# Side-chain changes in a minibinder for a DUF2489 protein

The starting design is a 72-residue minibinder that rests its first and third helices against a helical surface of the target, a DUF2489 domain-containing protein from Micrococcales.

Target sequence: MDIETIRLSLGAFLTSPGAGVLGLIGAALLTYVGVDKRLRAERRLALDARAATRAQDSENDARERWQLLFTFLWDNQEDLGATSVLHGLGVLRELATTSQQLGMLEVLTLAVLEDAEEELAR

Starting binder: SRKEIILRGVESFREPAKESPISEEDRKTVDAFLDEIEEAAKNGNEKDQKEIIKYMRKNMKPVMKILFGANQ

Backbone model:
Amino acid sequence: MDIETIRLSLGAFLTSPGAGVLGLIGAALLTYVGVDKRLRAERRLALDARAATRAQDSENDARERWQLLFTFLWDNQEDLGATSVLHGLGVLRELATTSQQLGMLEVLTLAVLEDAEEELAR
Amino acid sequence: SRKEIILRGVESFREPAKESPISEEDRKTVDAFLDEIEEAAKNGNEKDQKEIIKYMRKNMKPVMKILFGANQ
């Protein structure tokens, strides 16, 4: 099929009553695909945003619980005794997720161990 | 080493102070306390470092309330 035949067929197609119907169907399909792609993209973005929000909220909640346990342990350390405090610090270390949390535990563990060493040396 | 542990600990406590919505007065209190501990760790000998750890343990409760326990 040569170029002249293709051009004439395209011209006849565009001027026929069937071309109008096929054109409308074609436009509807292209519109539907474009709308569907936008809806899928928007739905995916919404799901991603909610997942990120839930992950950040969960991380914030875990950090707050860690900090509450940490301050509770510190507030009650004299009543609990060194062994219980060291166990509590161990639990907090297992729950720790940041270098900041580990740094705070490190200095407190040192302080508790040095007090215990002084008591044993008496 | 004890110096390094103290300095890492001090820096670890400064991050909550930056992120917490605390008053300027409370921030100054926390920073002054941490600055005192940091100074002793950097410029002190081993005895000074042991004493500052005892000081920190004894006096950290108000700072903990400021940083972590909003109305504790």
């Amino acid at each position: 099929m040569d170029i002249e035949t293709i051009r004439l067929s395209l011209g006849a197609f565009l001027t026929s009553p069937g071309a109008g119907v096929l054109g409308l169907i074609g436009a509807a399909l292209l519109t539907y695909v474009g709308v569907d792609k936008r809806l899928r993209a928007e739905r995916r973005l919404a799901l991603d945003a909610r997942a990120a929000t839930r992950a950040q909220d969960s991380e914030n909640d875990a950090r707050e619980r860690w900090q509450l346990l940490f301050t509770f342990l510190w507030d009650n350390q004299e009543d609990l005794g060194a062994t219980s405090v060291l166990h509590g610090l161990g639990v907090l270390r297992e729950l720790a997720t940041t270098s900041q949390q580990l740094g705070m535990l490190e200095v407190l563990t040192l302080a508790v161990l040095e007090d215990a060493e002084e008591e044993l040396a008496r | 080493s004890r110096k390094e542990i103290i300095l890492r600990g001090v820096e670890s406590f400064r991050e909550p102070a930056k992120e917490s919505p605390i008053s300027e007065e409370d921030r100054k209190t926390v920073d002054a306390f941490l600055d005192e501990i940091e100074e002793a760790a950097k410029n002190g000998n081993e005895k000074d470092q042991k004493e500052i750890i005892k000081y920190m343990r004894k006096n950290m409760k108000p700072v903990m309330k400021i940083l972590f326990g909003a109305n504790q």

On binder helix 1, Ile5 lies against target Glu106, Val107 and Leu110, and Phe13 against Phe70 and Met104. On helix 3, Ile53, Met56, Met60, Met64 and Phe68 cover a largely nonpolar strip running from target Leu110 to Phe70. Binder Arg2, Arg8, Lys54 and Arg57 form salt bridges with target Glu114, Glu106, Glu118 and Asp115, respectively.

All structures and binding effects here come from computation and await experimental testing. Each candidate changes the binder and is compared with the incumbent, the best design so far.

## S12N, P16A and I53L

According to the structural model, S12N, P16A and I53L together increase binding. Binder Asn12 keeps serine's contacts with target Gln100 and Gly103, and Leu53 keeps isoleucine's with Leu110 and Ala111. Ala16 only grazes Gln100, where proline rested, while binder Glu19 gains a hydrogen bond to that glutamine. Removing a proline may steady helix 1, though no change is isolated. All three carry forward.

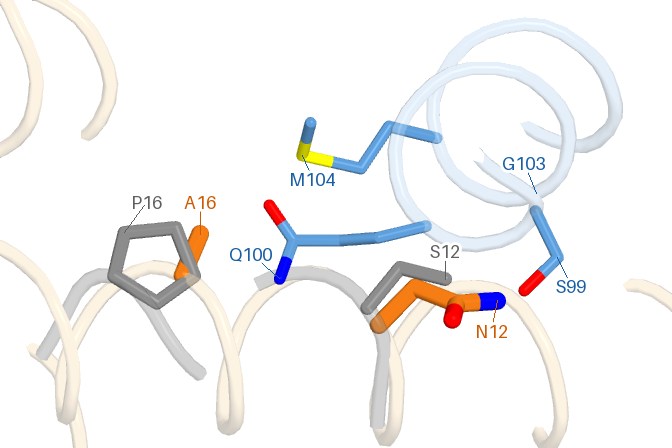
S12N and P16A near target Gln100, Gly103 and Met104, with old side chains gray, new ones orange and target residues blue. Only one of the repeated predictions is pictured each time, with dashes for its possible hydrogen bonds; the text follows the consensus of the predictions, so the two can differ.

## G9S, K61L and Q72N

G9S, K61L and Q72N in the binder greatly weaken predicted binding. No reliable pose emerges. In the incumbent, Lys61 hydrogen-bonds to the backbone of target Asp75, which a leucine side chain cannot do. Serine might also crowd the spot where Gly9 skims target Gly103 and Val107. Loop residue Gln72 has little contact to lose. The incumbent stays.

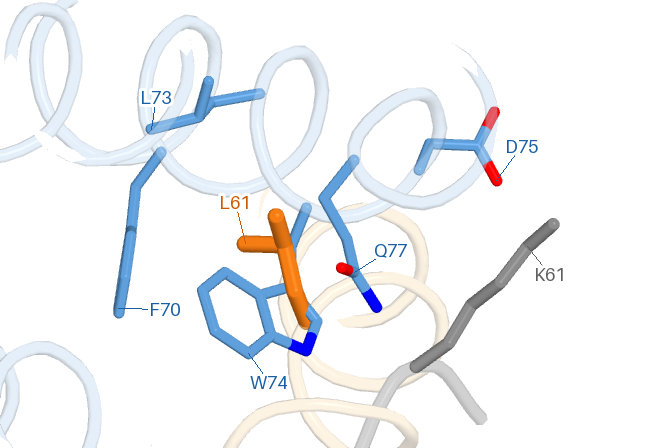
K61L, overlaid on the earlier pose, beside target Trp74, Asp75 and Gln77.

## I5Q, A16H and R57H

Computed against the incumbent, I5Q, A16H and R57H are strongly negative for binding. The model cannot place this candidate with confidence. Glutamine would bring a polar amide to target Val107 and Leu110, and histidine adds bulk near Gln100. Binder His57 may lack the reach of arginine, which spans target Gln77, Ala111, Val112 and Asp115. None is kept.

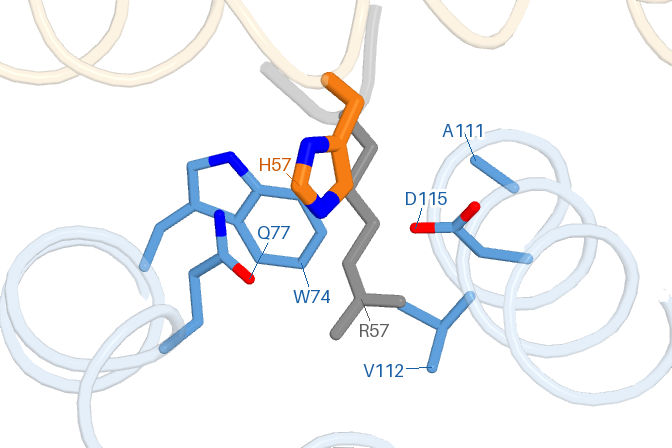
R57H, overlaid on the earlier pose, near target Gln77, Ala111, Val112 and Asp115.

## T29S and M64I

Carrying T29S and M64I, the binder is expected to attach more firmly. Position 29, on helix 2, has no lasting target contact with either residue. On helix 3, Ile64 meets target Phe70 and Trp74 just as methionine does. A less flexible hydrocarbon may suit these rings, but the contacts alone do not explain the gain. This candidate becomes the incumbent.

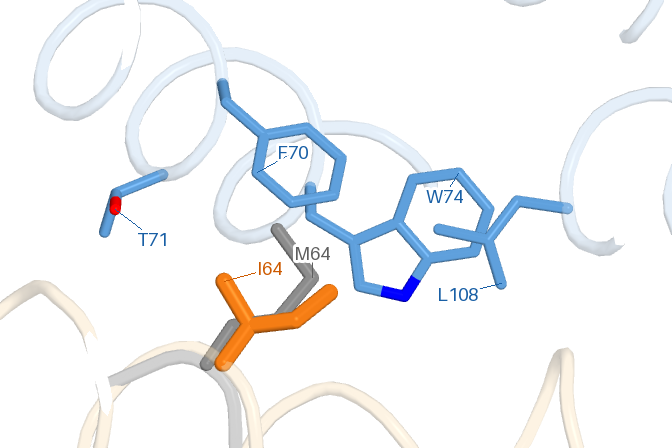
M64I beside target Phe70, Thr71, Trp74 and Leu108.

## L53Q and R57K

The model predicts that L53Q with R57K sharply decreases binding. The contacts, however, largely persist. Binder Lys57 retains the hydrogen bonds to target Gln77 and the salt bridge to Asp115, and Gln53 still lies on Leu110 and Ala111. Burying an amide on that nonpolar patch is a plausible cost, although the lysine may contribute. Both are dropped.

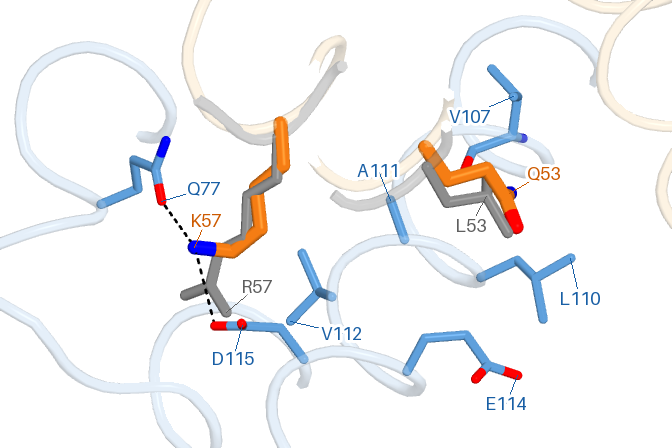
L53Q and R57K near target Gln77, Leu110, Ala111 and Asp115.

## G9A, K54R, K61A and G69N

Making G9A, K54R, K61A and G69N in the binder weakens modeled binding. Binder Ala9 settles on target Val107, and Arg54 pairs with Asp115 as well as Glu118. But Ala61 gives up lysine's hydrogen bond and salt bridge to target Asp75, and Asn69 has no stable contact. Nearby packing rearranges, and binder Glu19 loses its bond to Gln100. The lost polar interactions may outweigh the gains. The incumbent stands.

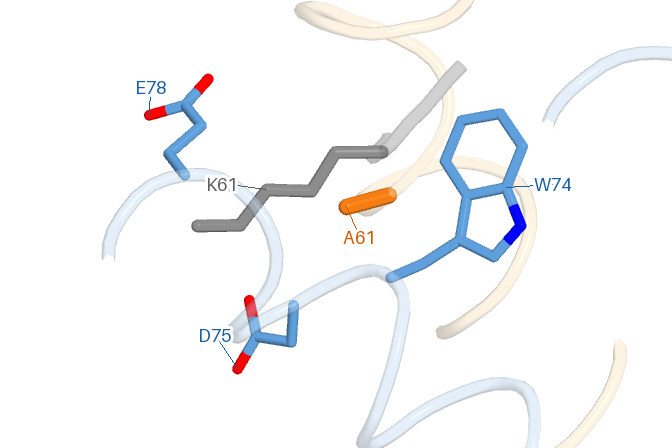
K61A beside target Trp74, Asp75 and Glu78.

## N12G, A16S, K65L and F68Q

For N12G, A16S, K65L and F68Q, the computed effect on binding is heavily negative. The pose shifts. Binder Gln68 touches target Thr71 in place of phenylalanine's partners Gln67, Phe70 and Met104. Leu65 forfeits the salt bridge to target Asp75, and Lys61 loses its hydrogen bond there. Gly12 and Ser16 make only glancing contacts. Losing aromatic packing and charge pairing together probably loosens this end of helix 3. Nothing carries forward.

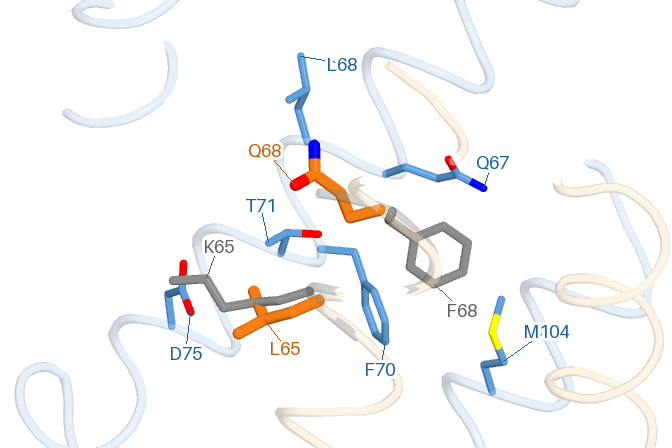
F68Q and K65L near target Gln67, Phe70, Thr71, Asp75 and Met104.

## I5M, E19N and I64R

With I5M, E19N and I64R, the binder is predicted to hold far less firmly. Its placement is uncertain. Binder Arg64 would put a charge where isoleucine covers target Phe70 and Trp74. Asn19 may be too short to reach Gln100, and Met5, though nonpolar, presents a different shape to Val107 and Leu110. The incumbent remains.

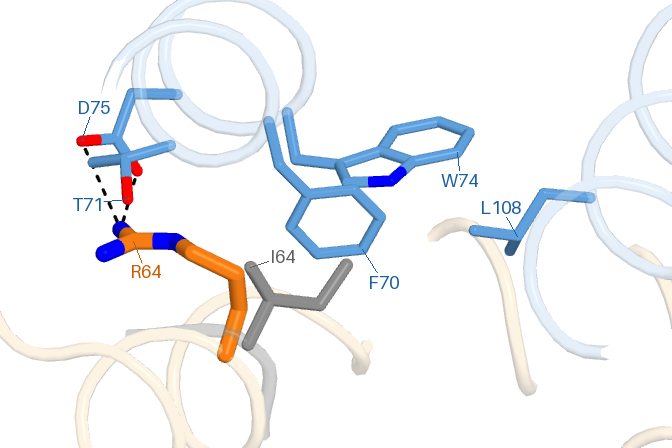
I64R beside target Phe70, Thr71, Trp74 and Asp75.

## N12W and F68P

According to the model, N12W and F68P greatly decrease binding. No dependable complex forms. Tryptophan is probably too large for the space binder Asn12 occupies against target Gln100 and Gly103. Proline removes the ring lying on target Phe70 and Met104 and could distort the end of helix 3. Neither is retained.

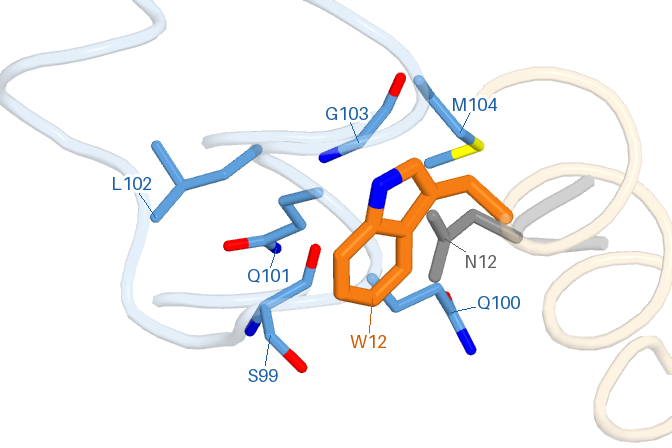
N12W, overlaid on the earlier pose, near target Gln100, Gly103 and Met104.

## N12S, F13Y and I64P

N12S, F13Y and I64P in the binder severely weaken predicted binding. Binder Ser12 keeps asparagine's partners, but Tyr13 holds only target Met104 and loses Leu108. Pro64 still touches Phe70 and Trp74, while its helix neighbors let go: Met60 of target Leu108, Lys61 of its Asp75 salt bridge, and Phe68 of Phe70. That pattern suggests proline disturbs helix 3. The candidate is set aside.

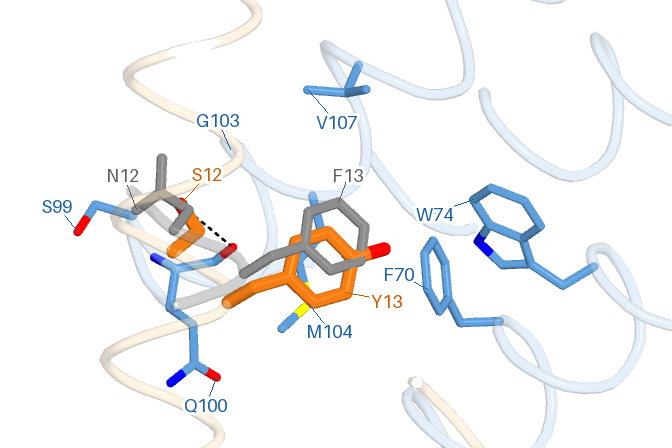
N12S and F13Y near target Phe70, Gln100, Gly103 and Met104.

## D31L, K65R and I66T

Compared with the incumbent, D31L, K65R and I66T compute as positive for binding. Binder Arg65 preserves lysine's salt bridge to target Asp75, and positions 31 and 66 make no consistent target contact before or after. Arginine's broad charged group may pair better with the aspartate, but the contacts leave the gain unexplained. All three join the incumbent.

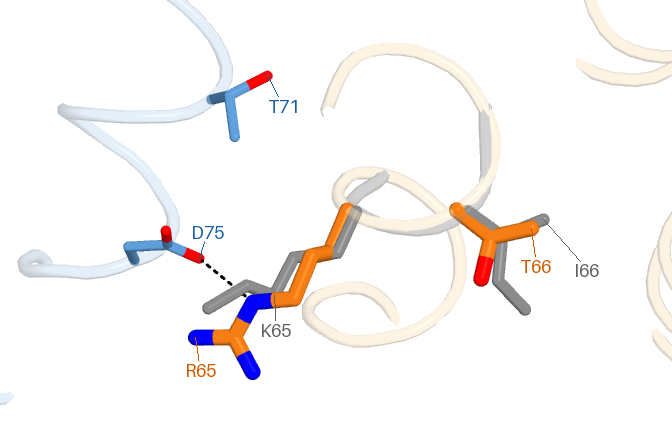
K65R and I66T with target Thr71 and Asp75.

## R8M, N12D, I64R and F68V

Carrying R8M, N12D, I64R and F68V, the binder is expected to attach much less firmly. The model finds no convincing pose. Binder Met8 cannot form arginine's salt bridge to target Glu106, and Asp12 brings negative charge to an acidic target. Arg64 and Val68 replace both nonpolar side chains covering Pho70 with a charged one and a smaller one. Any of these could contribute, and none is kept.

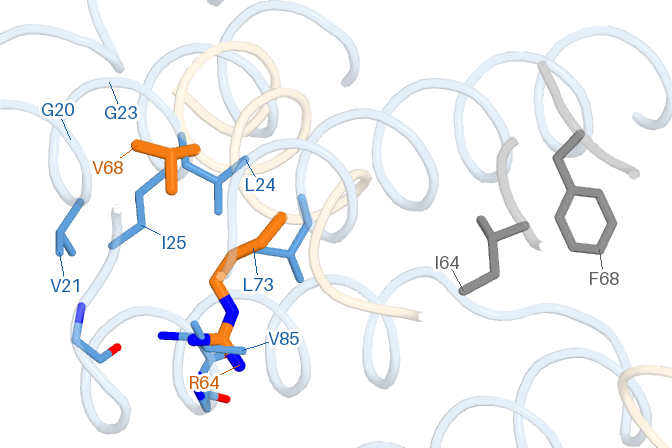
I64R and F68V, overlaid on the earlier pose, with target residues including Val21, Leu24, Leu73 and Val85.

## L53I and K61R

In the structural model, L53I with K61R decreases binding. Binder Ile53 touches the same target residues as leucine: Leu110, Ala111 and Glu114. Arg61 gains a salt bridge to target Glu78 but loses the hydrogen bond to the Asp75 backbone. That trade may be unfavorable, or isoleucine's branching may fit less well. Leu53 and Lys61 stay.

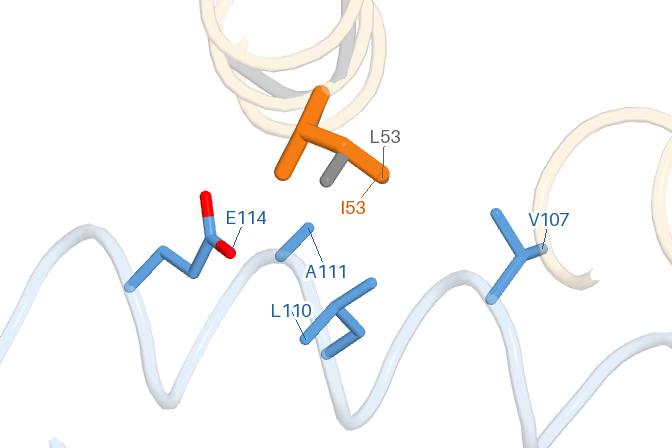
L53I near target Leu110, Ala111 and Glu114, with the old binder overlaid on the new pose.

## R8L and E19G

Introducing R8L and E19G into the binder weakens predicted binding. Helix 1 loses two polar links, the salt bridge from Arg8 to target Glu106 and the hydrogen bond from Glu19 to Gln100. Neither replacement finds a lasting contact, which probably accounts for the decline. The incumbent is unchanged.

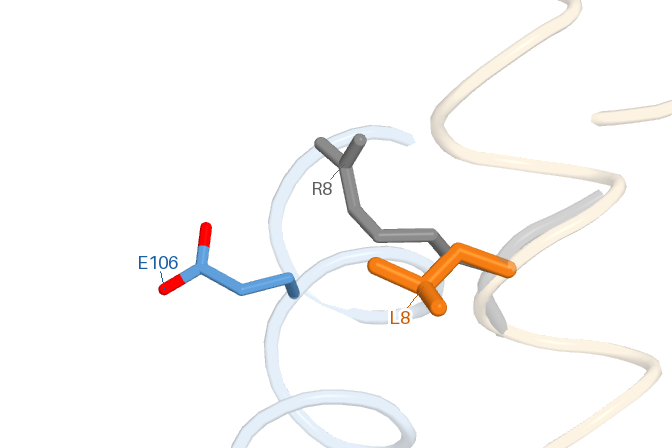
R8L with target Glu106.

## F13L and A16L

The computed outcome of F13L and A16L is strongly negative for binding. Binder Leu13 keeps target Met104 but loses Leu108, which phenylalanine reaches. Leu16 presses on target Gln100, and Glu19's hydrogen bond to it disappears, perhaps through crowding. New contacts from binder Ile64 to Met104 and Phe68 to Trp66 apparently do not compensate. Both changes are discarded.

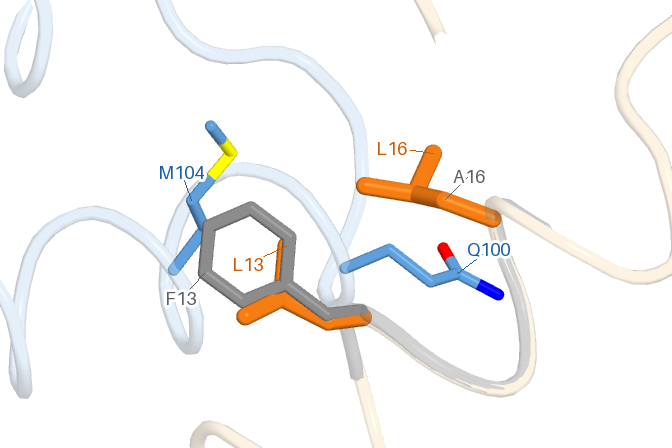
F13L and A16L near target Gln100 and Met104, with the old binder overlaid on the new pose.

## K50Y, L53I and I64T

With K50Y, L53I and I64T, the binder is predicted to attach far more loosely. No trustworthy pose is found. Binder Thr64 would offer target Phe70 and Trp74 a hydroxyl and less hydrocarbon. Tyr50 removes a positive charge that brushes Glu114, and Ile53 again alters the shape facing Leu110. Their effects cannot be separated, and the incumbent holds.

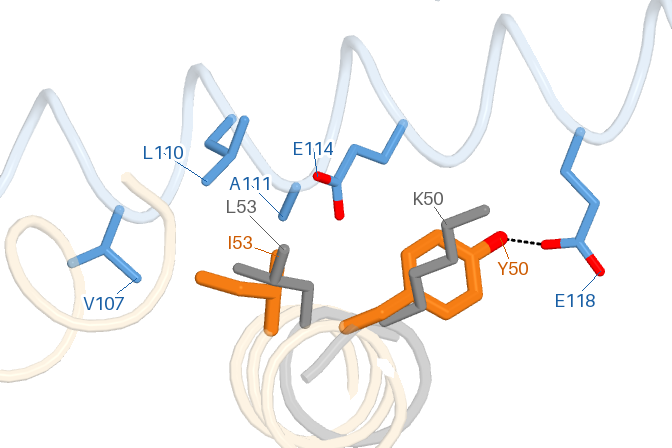
L53I and K50Y near target Leu110, Ala111, Glu114 and Glu118.

## I5V, K18E, E39A and R57M

According to the model, I5V, K18E, E39A and R57M increase binding. Binder Val5 keeps isoleucine's contacts with target Glu106, Val107 and Leu110, while positions 18 and 39 stay off the interface. Met57 gives up the Asp115 salt bridge and a side-chain hydrogen bond to Gln77, keeps the backbone one, and adds Ala111 to its contacts with Val112 and Asp115. Nonpolar packing may suit this spot, though the gain belongs to the group. All four carry forward.

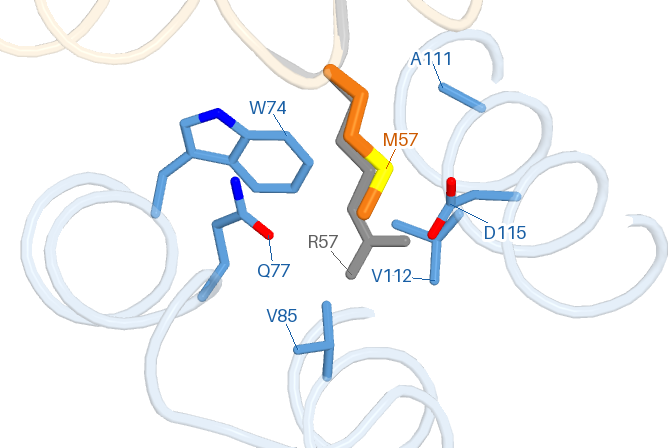
R57M near target Gln77, Ala111, Val112 and Asp115.

## V5T, Q49L and I64V

V5T, Q49L and I64V in the binder markedly weaken modeled binding, by a large margin. The pose becomes unreliable. Binder Thr5 resembles valine in shape but would bring a hydroxyl to target Val107 and Leu110. Val64 may underfill the space against Phe70, Thr71 and Trp74. Gln49 has no regular target contact to lose. The incumbent stays.

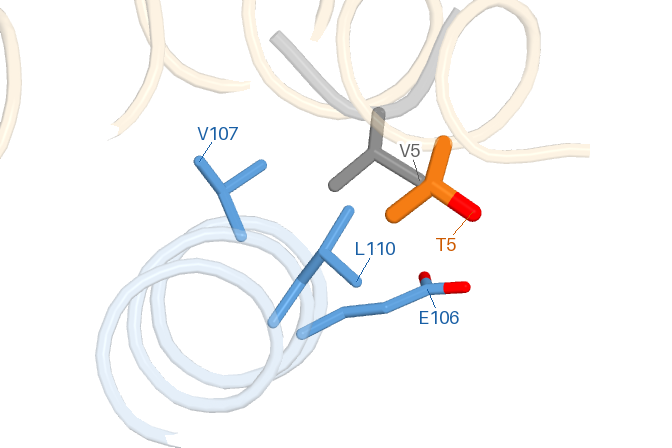
V5T beside target Glu106, Val107 and Leu110.

## F13D, L53I and R65L

Computed against the incumbent, F13D, L53I and R65L are very unfavorable for binding. The model settles on no clear pose. Binder Asp13 would place a carboxylate against nonpolar target Met104 and Leu108, and Leu65 cannot pair with Asp75. Both seem more disruptive than the subtler Ile53. None is adopted.

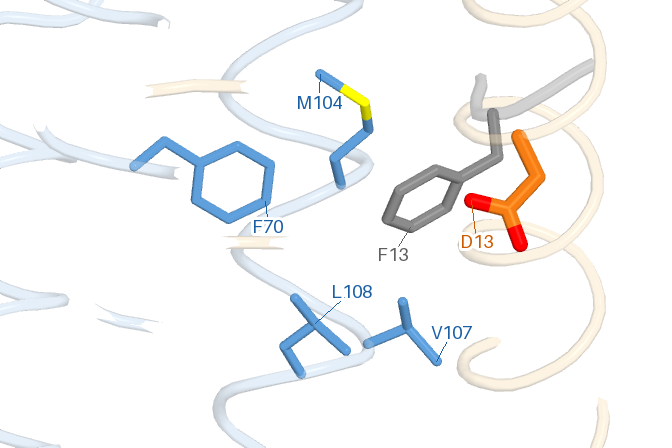
F13D, overlaid on the earlier pose, near target Phe70, Met104, Val107 and Leu108.

## The resulting design and the target's preferences

The best design carries I5V, S12N, P16A, K18E, T29S, D31L, E39A, I53L, R57M, M64I, K65R and I66T. It is predicted to bind far better than the start, with a confidently modeled interface.

Final binder: SRKEVILRGVENFREAAEESPISEEDRKSVLAFLDEIEAAAKNGNEKDQKEILKYMMKNMKPVIRTLFGANQ

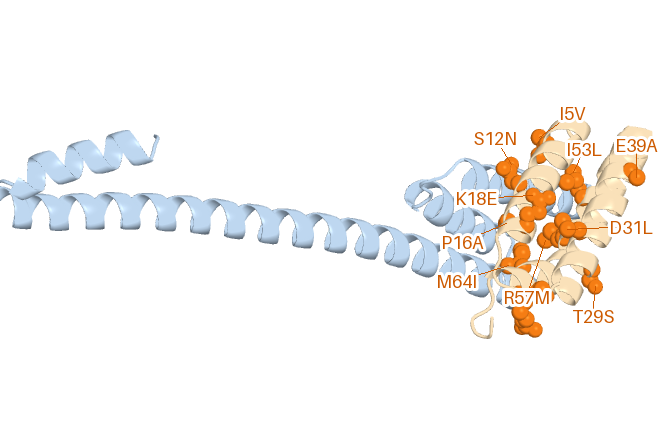
The final complex, with the target pale blue, the binder pale orange and side chains that differ from the start as orange spheres.

Because changes come in groups, single-position preferences are inferences. The predictions favor a nonpolar core: binder Val5, Leu53 and Met56 over target Val107, Leu110 and Ala111; Phe13 and Met60 reaching Leu108; and Ile64 and Phe68 covering the Phe70, Trp74 and Met104 patch. Position 57 accepts methionine against Ala111 and Val112 without needing a salt bridge.

Around that core, they favor positive charges facing the target's acids: binder Arg2 at Glu114, Arg8 at Glu106, Lys54 at Glu118, and Lys61 and Arg65 at Asp75. Near target Gln100, they favor compact Asn12 and Ala16, with Glu19 supplying a hydrogen bond.

The models argue against polar or charged side chains at binder positions 5, 13, 53, 64 and 68, smaller ones at 13, 64 and 68, bulk at 12 and 16, proline in helix 3, and removing the charges that face target Asp75 and Glu106.